# Mutating a minibinder against bacterial GroES

The target was the bacterial co-chaperonin GroES: MAQAQTAKKTTTRLTPLGNRVLVRRLEAEEKLPGGIILPDTAKKKQERAEVIAVGTGKKDKSGNLIPVEVKVGDVILMEKYSGQEITLDDEEYVIVRADDIIAVIQK

The starting minibinder had 78 residues: ESLLERFYRAFLRAFPGMPEANRRVLRDFYLRLEAFGVPPGEMRGFAEEYIRRNGLTSMRRDMIRDFVAAYLEYLARQ

Folding the sequences together gives this model.
Amino acid sequence: MAQAQTAKKTTTRLTPLGNRVLVRRLEAEEKLPGGIILPDTAKKKQERAEVIAVGTGKKDKSGNLIPVEVKVGDVILMEKYSGQEITLDDEEYVIVRADDIIAVIQK
Amino acid sequence: ESLLERFYRAFLRAFPGMPEANRRVLRDFYLRLEAFGVPPGEMRGFAEEYIRRNGLTSMRRDMIRDFVAAYLEYLARQ
């Protein structure tokens, strides 16, 4: 029996520092969960992205750790052009600050 | 101050979350539009060539395309 060897990604994972989040931008979507399609006008300021990794958190002025309030697998809404592009093993990601995340799209 | 320059500054203000690295790309593109005197009818082609030559992908590619589209739309209303 012939076995096809599937090339698996063995990339080193990136862990954002502070209040940063590693995301993957989502292309123009046909539908959102529940069948809702955003109008073109609403896309001018925002775009969707999937959370790939979450930063370690940021300390406030009193030294308390404020954790980042998203989790891996979340789909988020963020301001256009607000992140820093990064290429890791031929895949394109964006690092975005938690402050630039507008909302989490649940489900 | 040219109309393009005023629009460029307004575009930057409309996207306050844009980091310096992305602002630098947009500024370089804007300066090339000015330096070459690119007429509106040629701006989309110029943008696609800029994107190709500089290897822009994803967010930065979309930013350049959106800047030109927005400027051309603005001009159409003048």

The site on GroES combined a lysine-rich stretch from Ala42 to Lys45, a segment from Glu79 to Glu85 containing Tyr81, and strand residues Arg25, Glu92 and Val94. All structures were computed, and each binding change reflects how a prediction model rated the interface, with nothing measured. Each mutant was built on the best design so far, called the template.

## The first loop and helix 4

A14W+P16Y put aromatics at the end of the binder's helix 1 and in the following loop. The starting design had no reliable docking position, so the old contacts were unknown. The mutant came out behind in the prediction. It could not be placed reliably either, leaving no contacts to explain the difference.

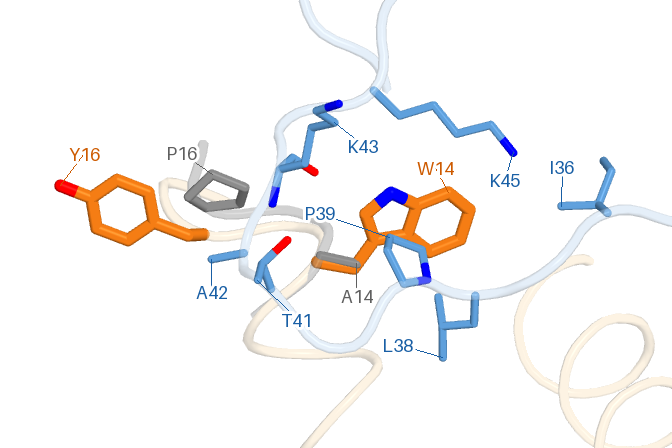
A14W+P16Y near target Leu38, Ala42 and Lys45, with the old binder overlaid on the new pose, old side chains gray, new ones orange and target residues blue. The close-ups each come from a single predicted structure, whose polar contacts are dashed; the description keeps to bonds found in a majority of the models.

F15Y+A70L, also made from the starting design, added a hydroxyl in the loop and a larger hydrophobe on helix 4. Predicted binding was far stronger, and this became the template. In the now well-defined complex, Tyr15 lay against target Lys45, Glu79, Lys80 and Tyr81, while Leu70 met target Ala42 and Lys43. Both plausibly exploited the hydrocarbon stems of the lysines, though neither mutation was tested alone.

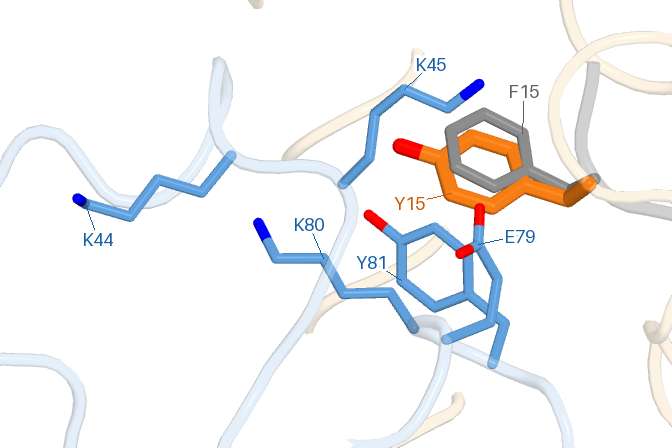
F15Y among target Lys45, Glu79, Lys80 and Tyr81.

## Around target Tyr81 and the neighboring strands

M63V+D66W changed two helix 4 residues that touched target Tyr81. Asp66 also hydrogen-bonded to that tyrosine, contacted target Ala42 and formed a salt bridge with target Lys80. The pair was predicted to be strongly deleterious. No dependable complex remained, perhaps because valine had less reach and tryptophan could not replace the charge pair.

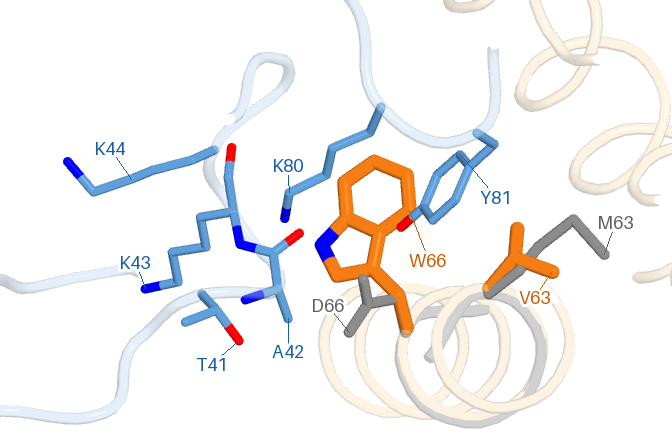
M63V+D66W overlaid on the earlier pose, near target Ala42, Lys80 and Tyr81.

P19I+N22K replaced a loop proline resting on target Ser82 and Gln84, and a helix 2 asparagine bonded to the backbone of target Tyr81. This mutant was expected to be a weaker binder. Ile19 touched target Gly83 and Gln84, and Lys22 kept the backbone bond while adding a salt bridge to target Glu85. However, binder Thr57 and Ser58 lost contacts with target Glu92, which may have outweighed the gains.

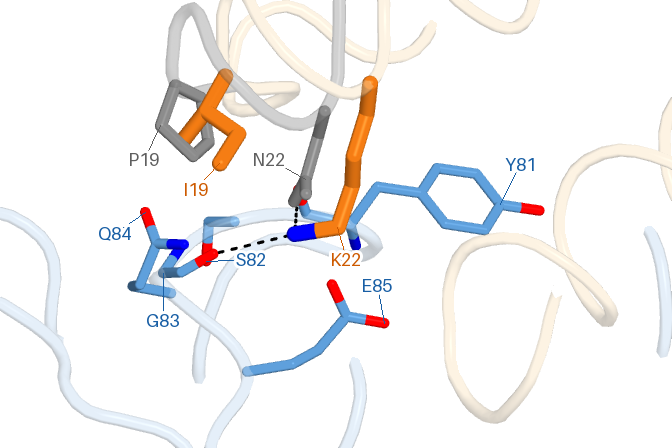
P19I+N22K along target Tyr81 to Glu85.

M59E+D62W altered helix 4 where Met59 lay across target Arg25, Tyr81 and Val94, and Asp62 paired with that arginine. Predicted binding was much weaker. The binder lost its defined placement, possibly from putting a charge into a packing site while removing a salt bridge.

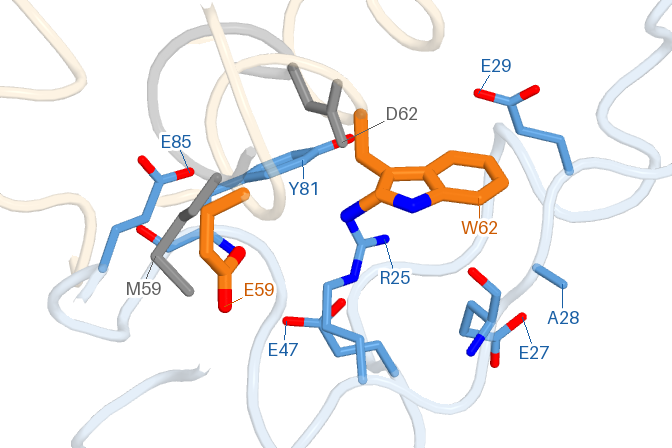
M59E+D62W near target Arg25, Glu47, Tyr81 and Glu85.

F11W+S58Y enlarged Phe11, which touched target Tyr81, and Ser58, which hydrogen-bonded to target Arg25 and Glu85. It came out far behind in the prediction. Docking became uncertain, and crowding at either position could have been responsible.

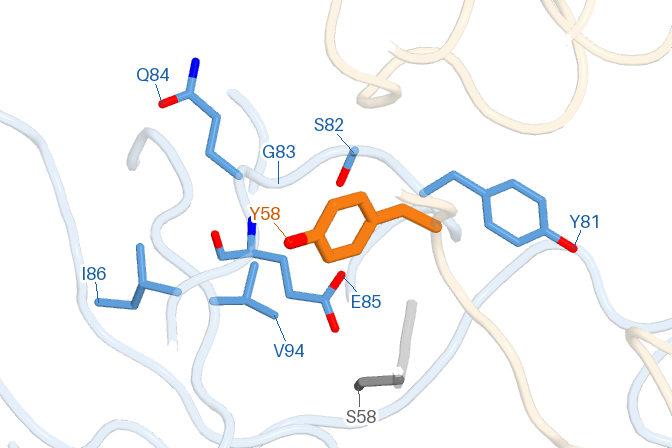
S58Y overlaid on the earlier pose, near target Glu85 and Val94.

M59V+D66V put valines in place of the methionine on target Val94 and the aspartate paired with target Lys80. The mutant was predicted to bind far worse. No reliable pose emerged. Valine is short, uncharged and a modest helix former, any of which might have mattered.

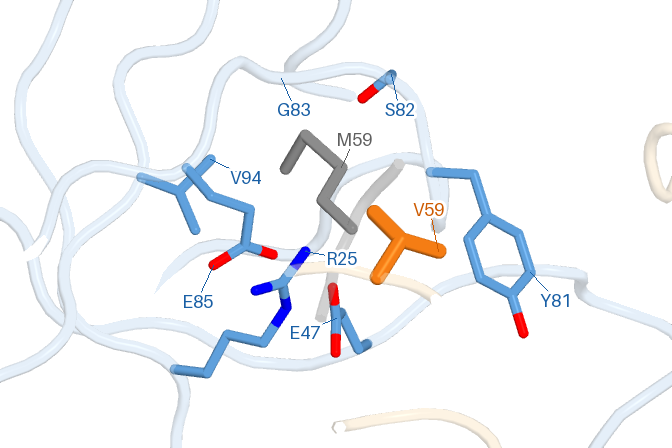
M59V facing target Arg25, Tyr81 and Val94.

P19R changed only the proline beside target Ser82 and Gln84. It was predicted to be neutral, and the template stayed as it was. Arg19 still touched target Ser82 and made a main-chain hydrogen bond with target Tyr81, suggesting that the proline ring was dispensable.

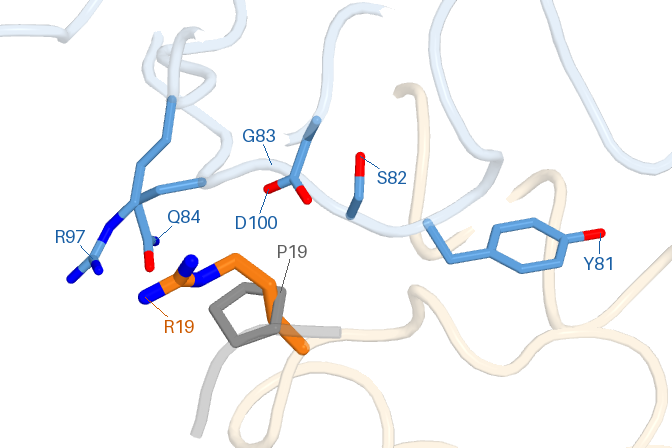
P19R near target Tyr81, Ser82 and Gln84.

M59H+M63L exchanged both helix 4 methionines that contacted target Tyr81. Predicted binding fell sharply. The model could no longer settle on a complex, hinting that a flexible, unbranched chain mattered at one or both positions.

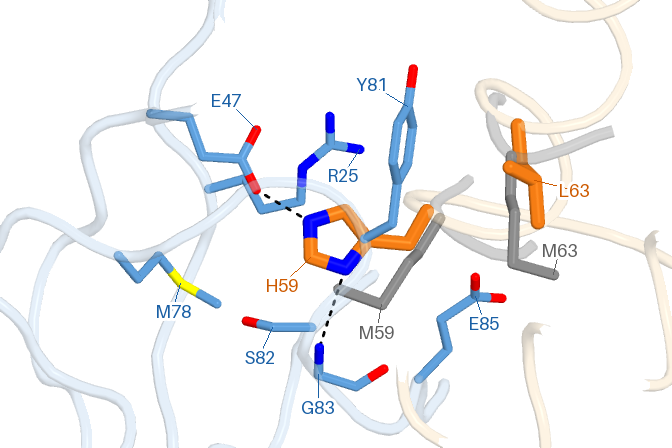
M59H+M63L around target Arg25, Tyr81 and Glu85.

N22L+M59Y replaced the asparagine bonded to target Tyr81 and the methionine spanning target Arg25 and Val94. The result was expected to be a much weaker binder. Tyr59 gained a hydrogen bond to target Glu47, but Leu22 merely rested against target Tyr81, and binder Phe11 lost contact with that residue. The missing backbone bond or disturbed packing may have cost more than the tyrosine added.

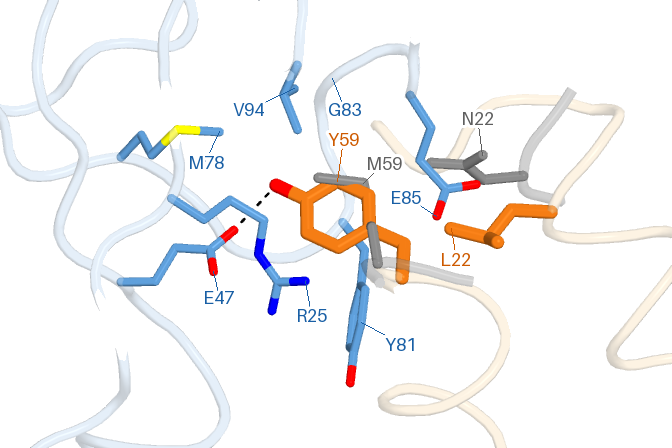
N22L+M59Y with target Glu47, Tyr81 and Val94.

Y15A+L70F removed the ring lying between target Lys45 and Tyr81 and enlarged the leucine on target Ala42 and Lys43. The combination was predicted to be highly deleterious. It had no trustworthy pose, plausibly because alanine left the ring's space empty, although Phe70 could also have fitted poorly.

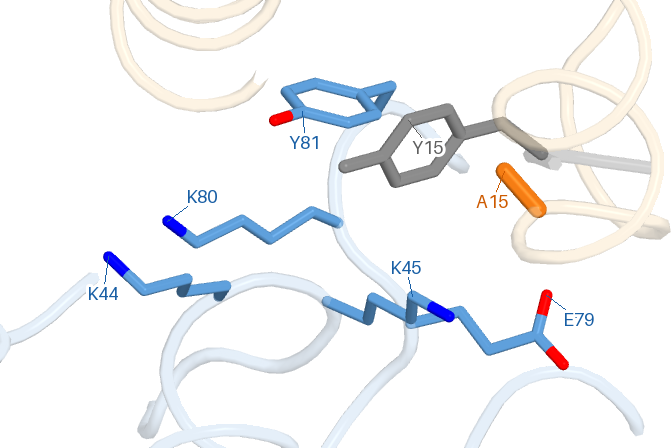
Y15A beside target Lys45, Lys80 and Tyr81.

F11Q+D66T changed two neighbors of target Tyr81, including the salt-bridge partner of target Lys80. This mutant finished far behind the template in the prediction. Its placement was unresolved, perhaps reflecting lost aromatic packing, lost charge pairing or both.

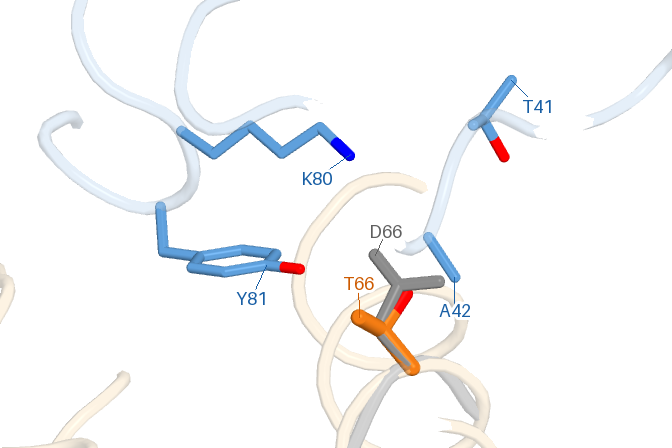
D66T overlaid on the earlier pose, near target Ala42, Lys80 and Tyr81.

## The binder loop facing target Glu79, and its flanks

G17K gave a side chain to a loop glycine that only grazed target Ser82. It was predicted to be beneficial and joined F15Y+A70L in the template. Lys17 formed a salt bridge with target Asp100 and lay against target Glu79, to which its backbone also hydrogen-bonded. As a lone mutation it accounted for the gain, probably by bringing a positive charge to an acidic patch.

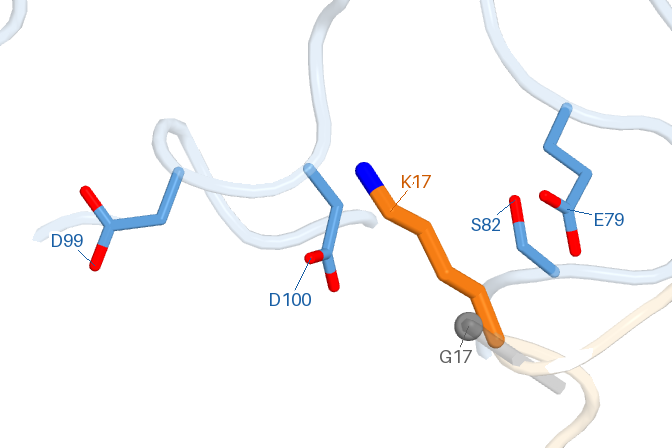
G17K near target Glu79, Ser82 and Asp100.

A21V+N22V changed helix 2, where Ala21 had no consistent target contact and Asn22 bonded to the backbone of target Tyr81. Predicted binding was far weaker. Neither valine engaged the target steadily, and binder Tyr15, Lys17 and Pro19 all lost contacts. The asparagine may therefore have helped hold the adjacent loop in place.

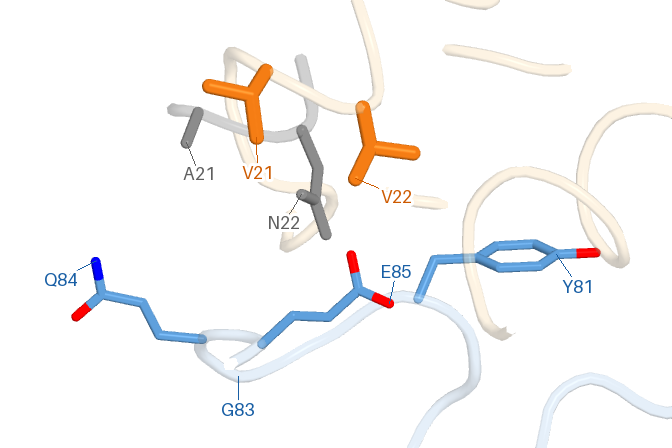
A21V+N22V near target Tyr81, Gly83 and Gln84.

M18Y+D66I replaced a loop methionine touching target Tyr81, together with the aspartate that engaged target Lys80 and Tyr81. The mutant was predicted to bind much worse. Like every mutant lacking Asp66, it had no convincing pose. That pattern pointed to the carboxylate, although a second mutation was always present.

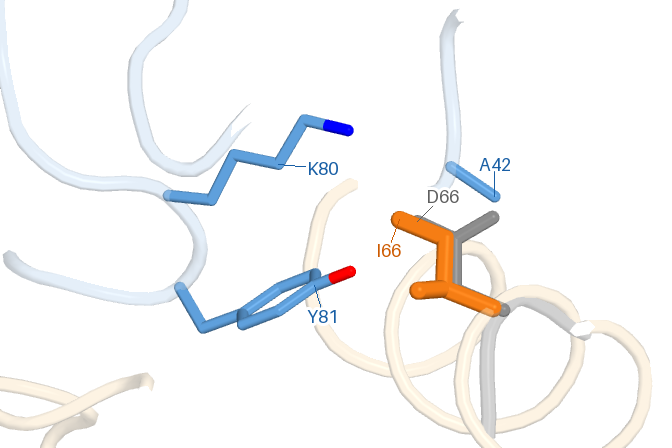
D66I overlaid on the earlier pose, beside target Ala42, Lys80 and Tyr81.

A14R+Y15F lengthened an alanine whose backbone bonded to target Lys45 and removed the hydroxyl from the ring beside target Glu79 and Tyr81. It came out ahead in the prediction and became the template. Arg14 ran along target Lys45 and hydrogen-bonded to the backbone of target Lys43, while Phe15 kept the tyrosine's packing partners. Arginine's reach may have helped, but the two effects were not separated. With position 15 back to its starting residue, the hydroxyl appeared unnecessary here.

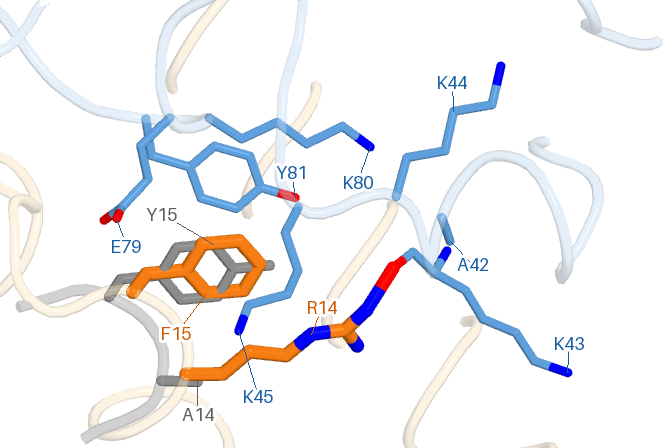
A14R+Y15F with target Lys43, Lys45, Glu79 and Tyr81.

## The nonpolar contacts beside target Tyr81

F15L+M59R replaced the ring against target Lys80 and Tyr81 and the methionine reaching target Val94. The pair was predicted to be severely deleterious. Arg59 made salt bridges with target Glu47 and Glu85, but Leu15 did not reach target Lys80, and binder Phe11 left target Tyr81. Binder Arg61 also came close to the like charges of target Arg25 and Lys31. The new ion pairs apparently could not offset poorer packing and repulsion.

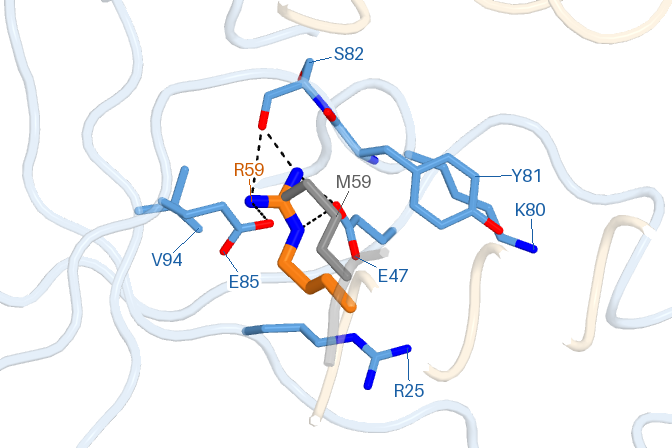
M59R among target Arg25, Glu47, Tyr81 and Glu85.

M63Q swapped a methionine on target Tyr81 for a polar residue of similar length. This mutant was expected to be a far weaker binder. The single change left no reliable pose. Since mutants carrying valine or leucine here behaved similarly, the position probably depended on methionine's shape as well as its nonpolar character.

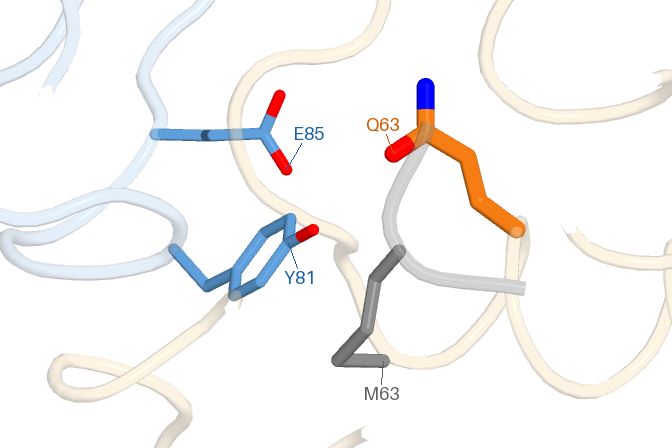
M63Q overlaid on the earlier pose, near target Tyr81 and Glu85.

## What the predictions favor at this site

The best design carried A14R+G17K+A70L and was predicted to bind far better than the start, with a confidently modelled interface: ESLLERFYRAFLRRFPKMPEANRRVLRDFYLRLEAFGVPPGEMRGFAEEYIRRNGLTSMRRDMIRDFVALYLEYLARQ

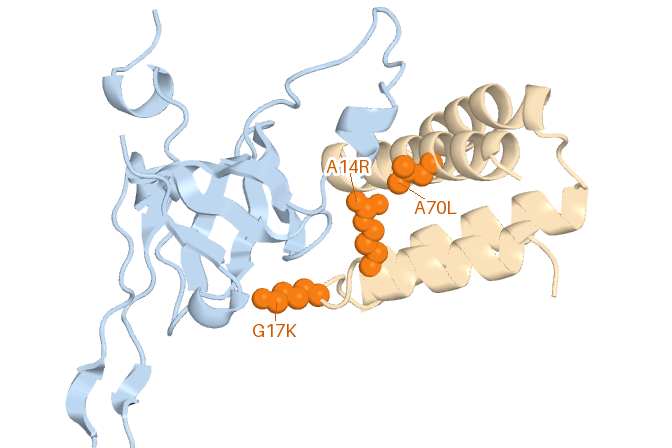
The final complex, with GroES pale blue, the binder pale orange and the side chains of A14R+G17K+A70L as orange spheres.

The predictions favored surrounding target Tyr81 with nonpolar binder side chains: Phe11, Phe or Tyr at 15, and methionines at 18, 59 and 63. Among these, only Met63 was tested alone. Leucine at binder position 70 extended the packing to target Ala42 and Lys43.

Around that core, they favored well-placed polar groups. Binder Asp66 paired with target Lys80, binder Asp62 with target Arg25 and Lys31, and binder Lys17 with target Asp100, the only gain traced to a single mutation. Binder Arg14 and Asn22 bonded to the target backbone, while binder Thr57 and Ser58 bonded to the strand side chains. Binder position 19 tolerated arginine.

The predictions disfavored mutants that replaced the core methionines, removed the rings at 11 or 15, gave up Asn22 or Asp66, or put bulky aromatics at 58 or 62, though most of this evidence came from paired mutations. Extra salt bridges or hydrogen bonds did not improve predicted binding when the packing around target Tyr81 was disturbed.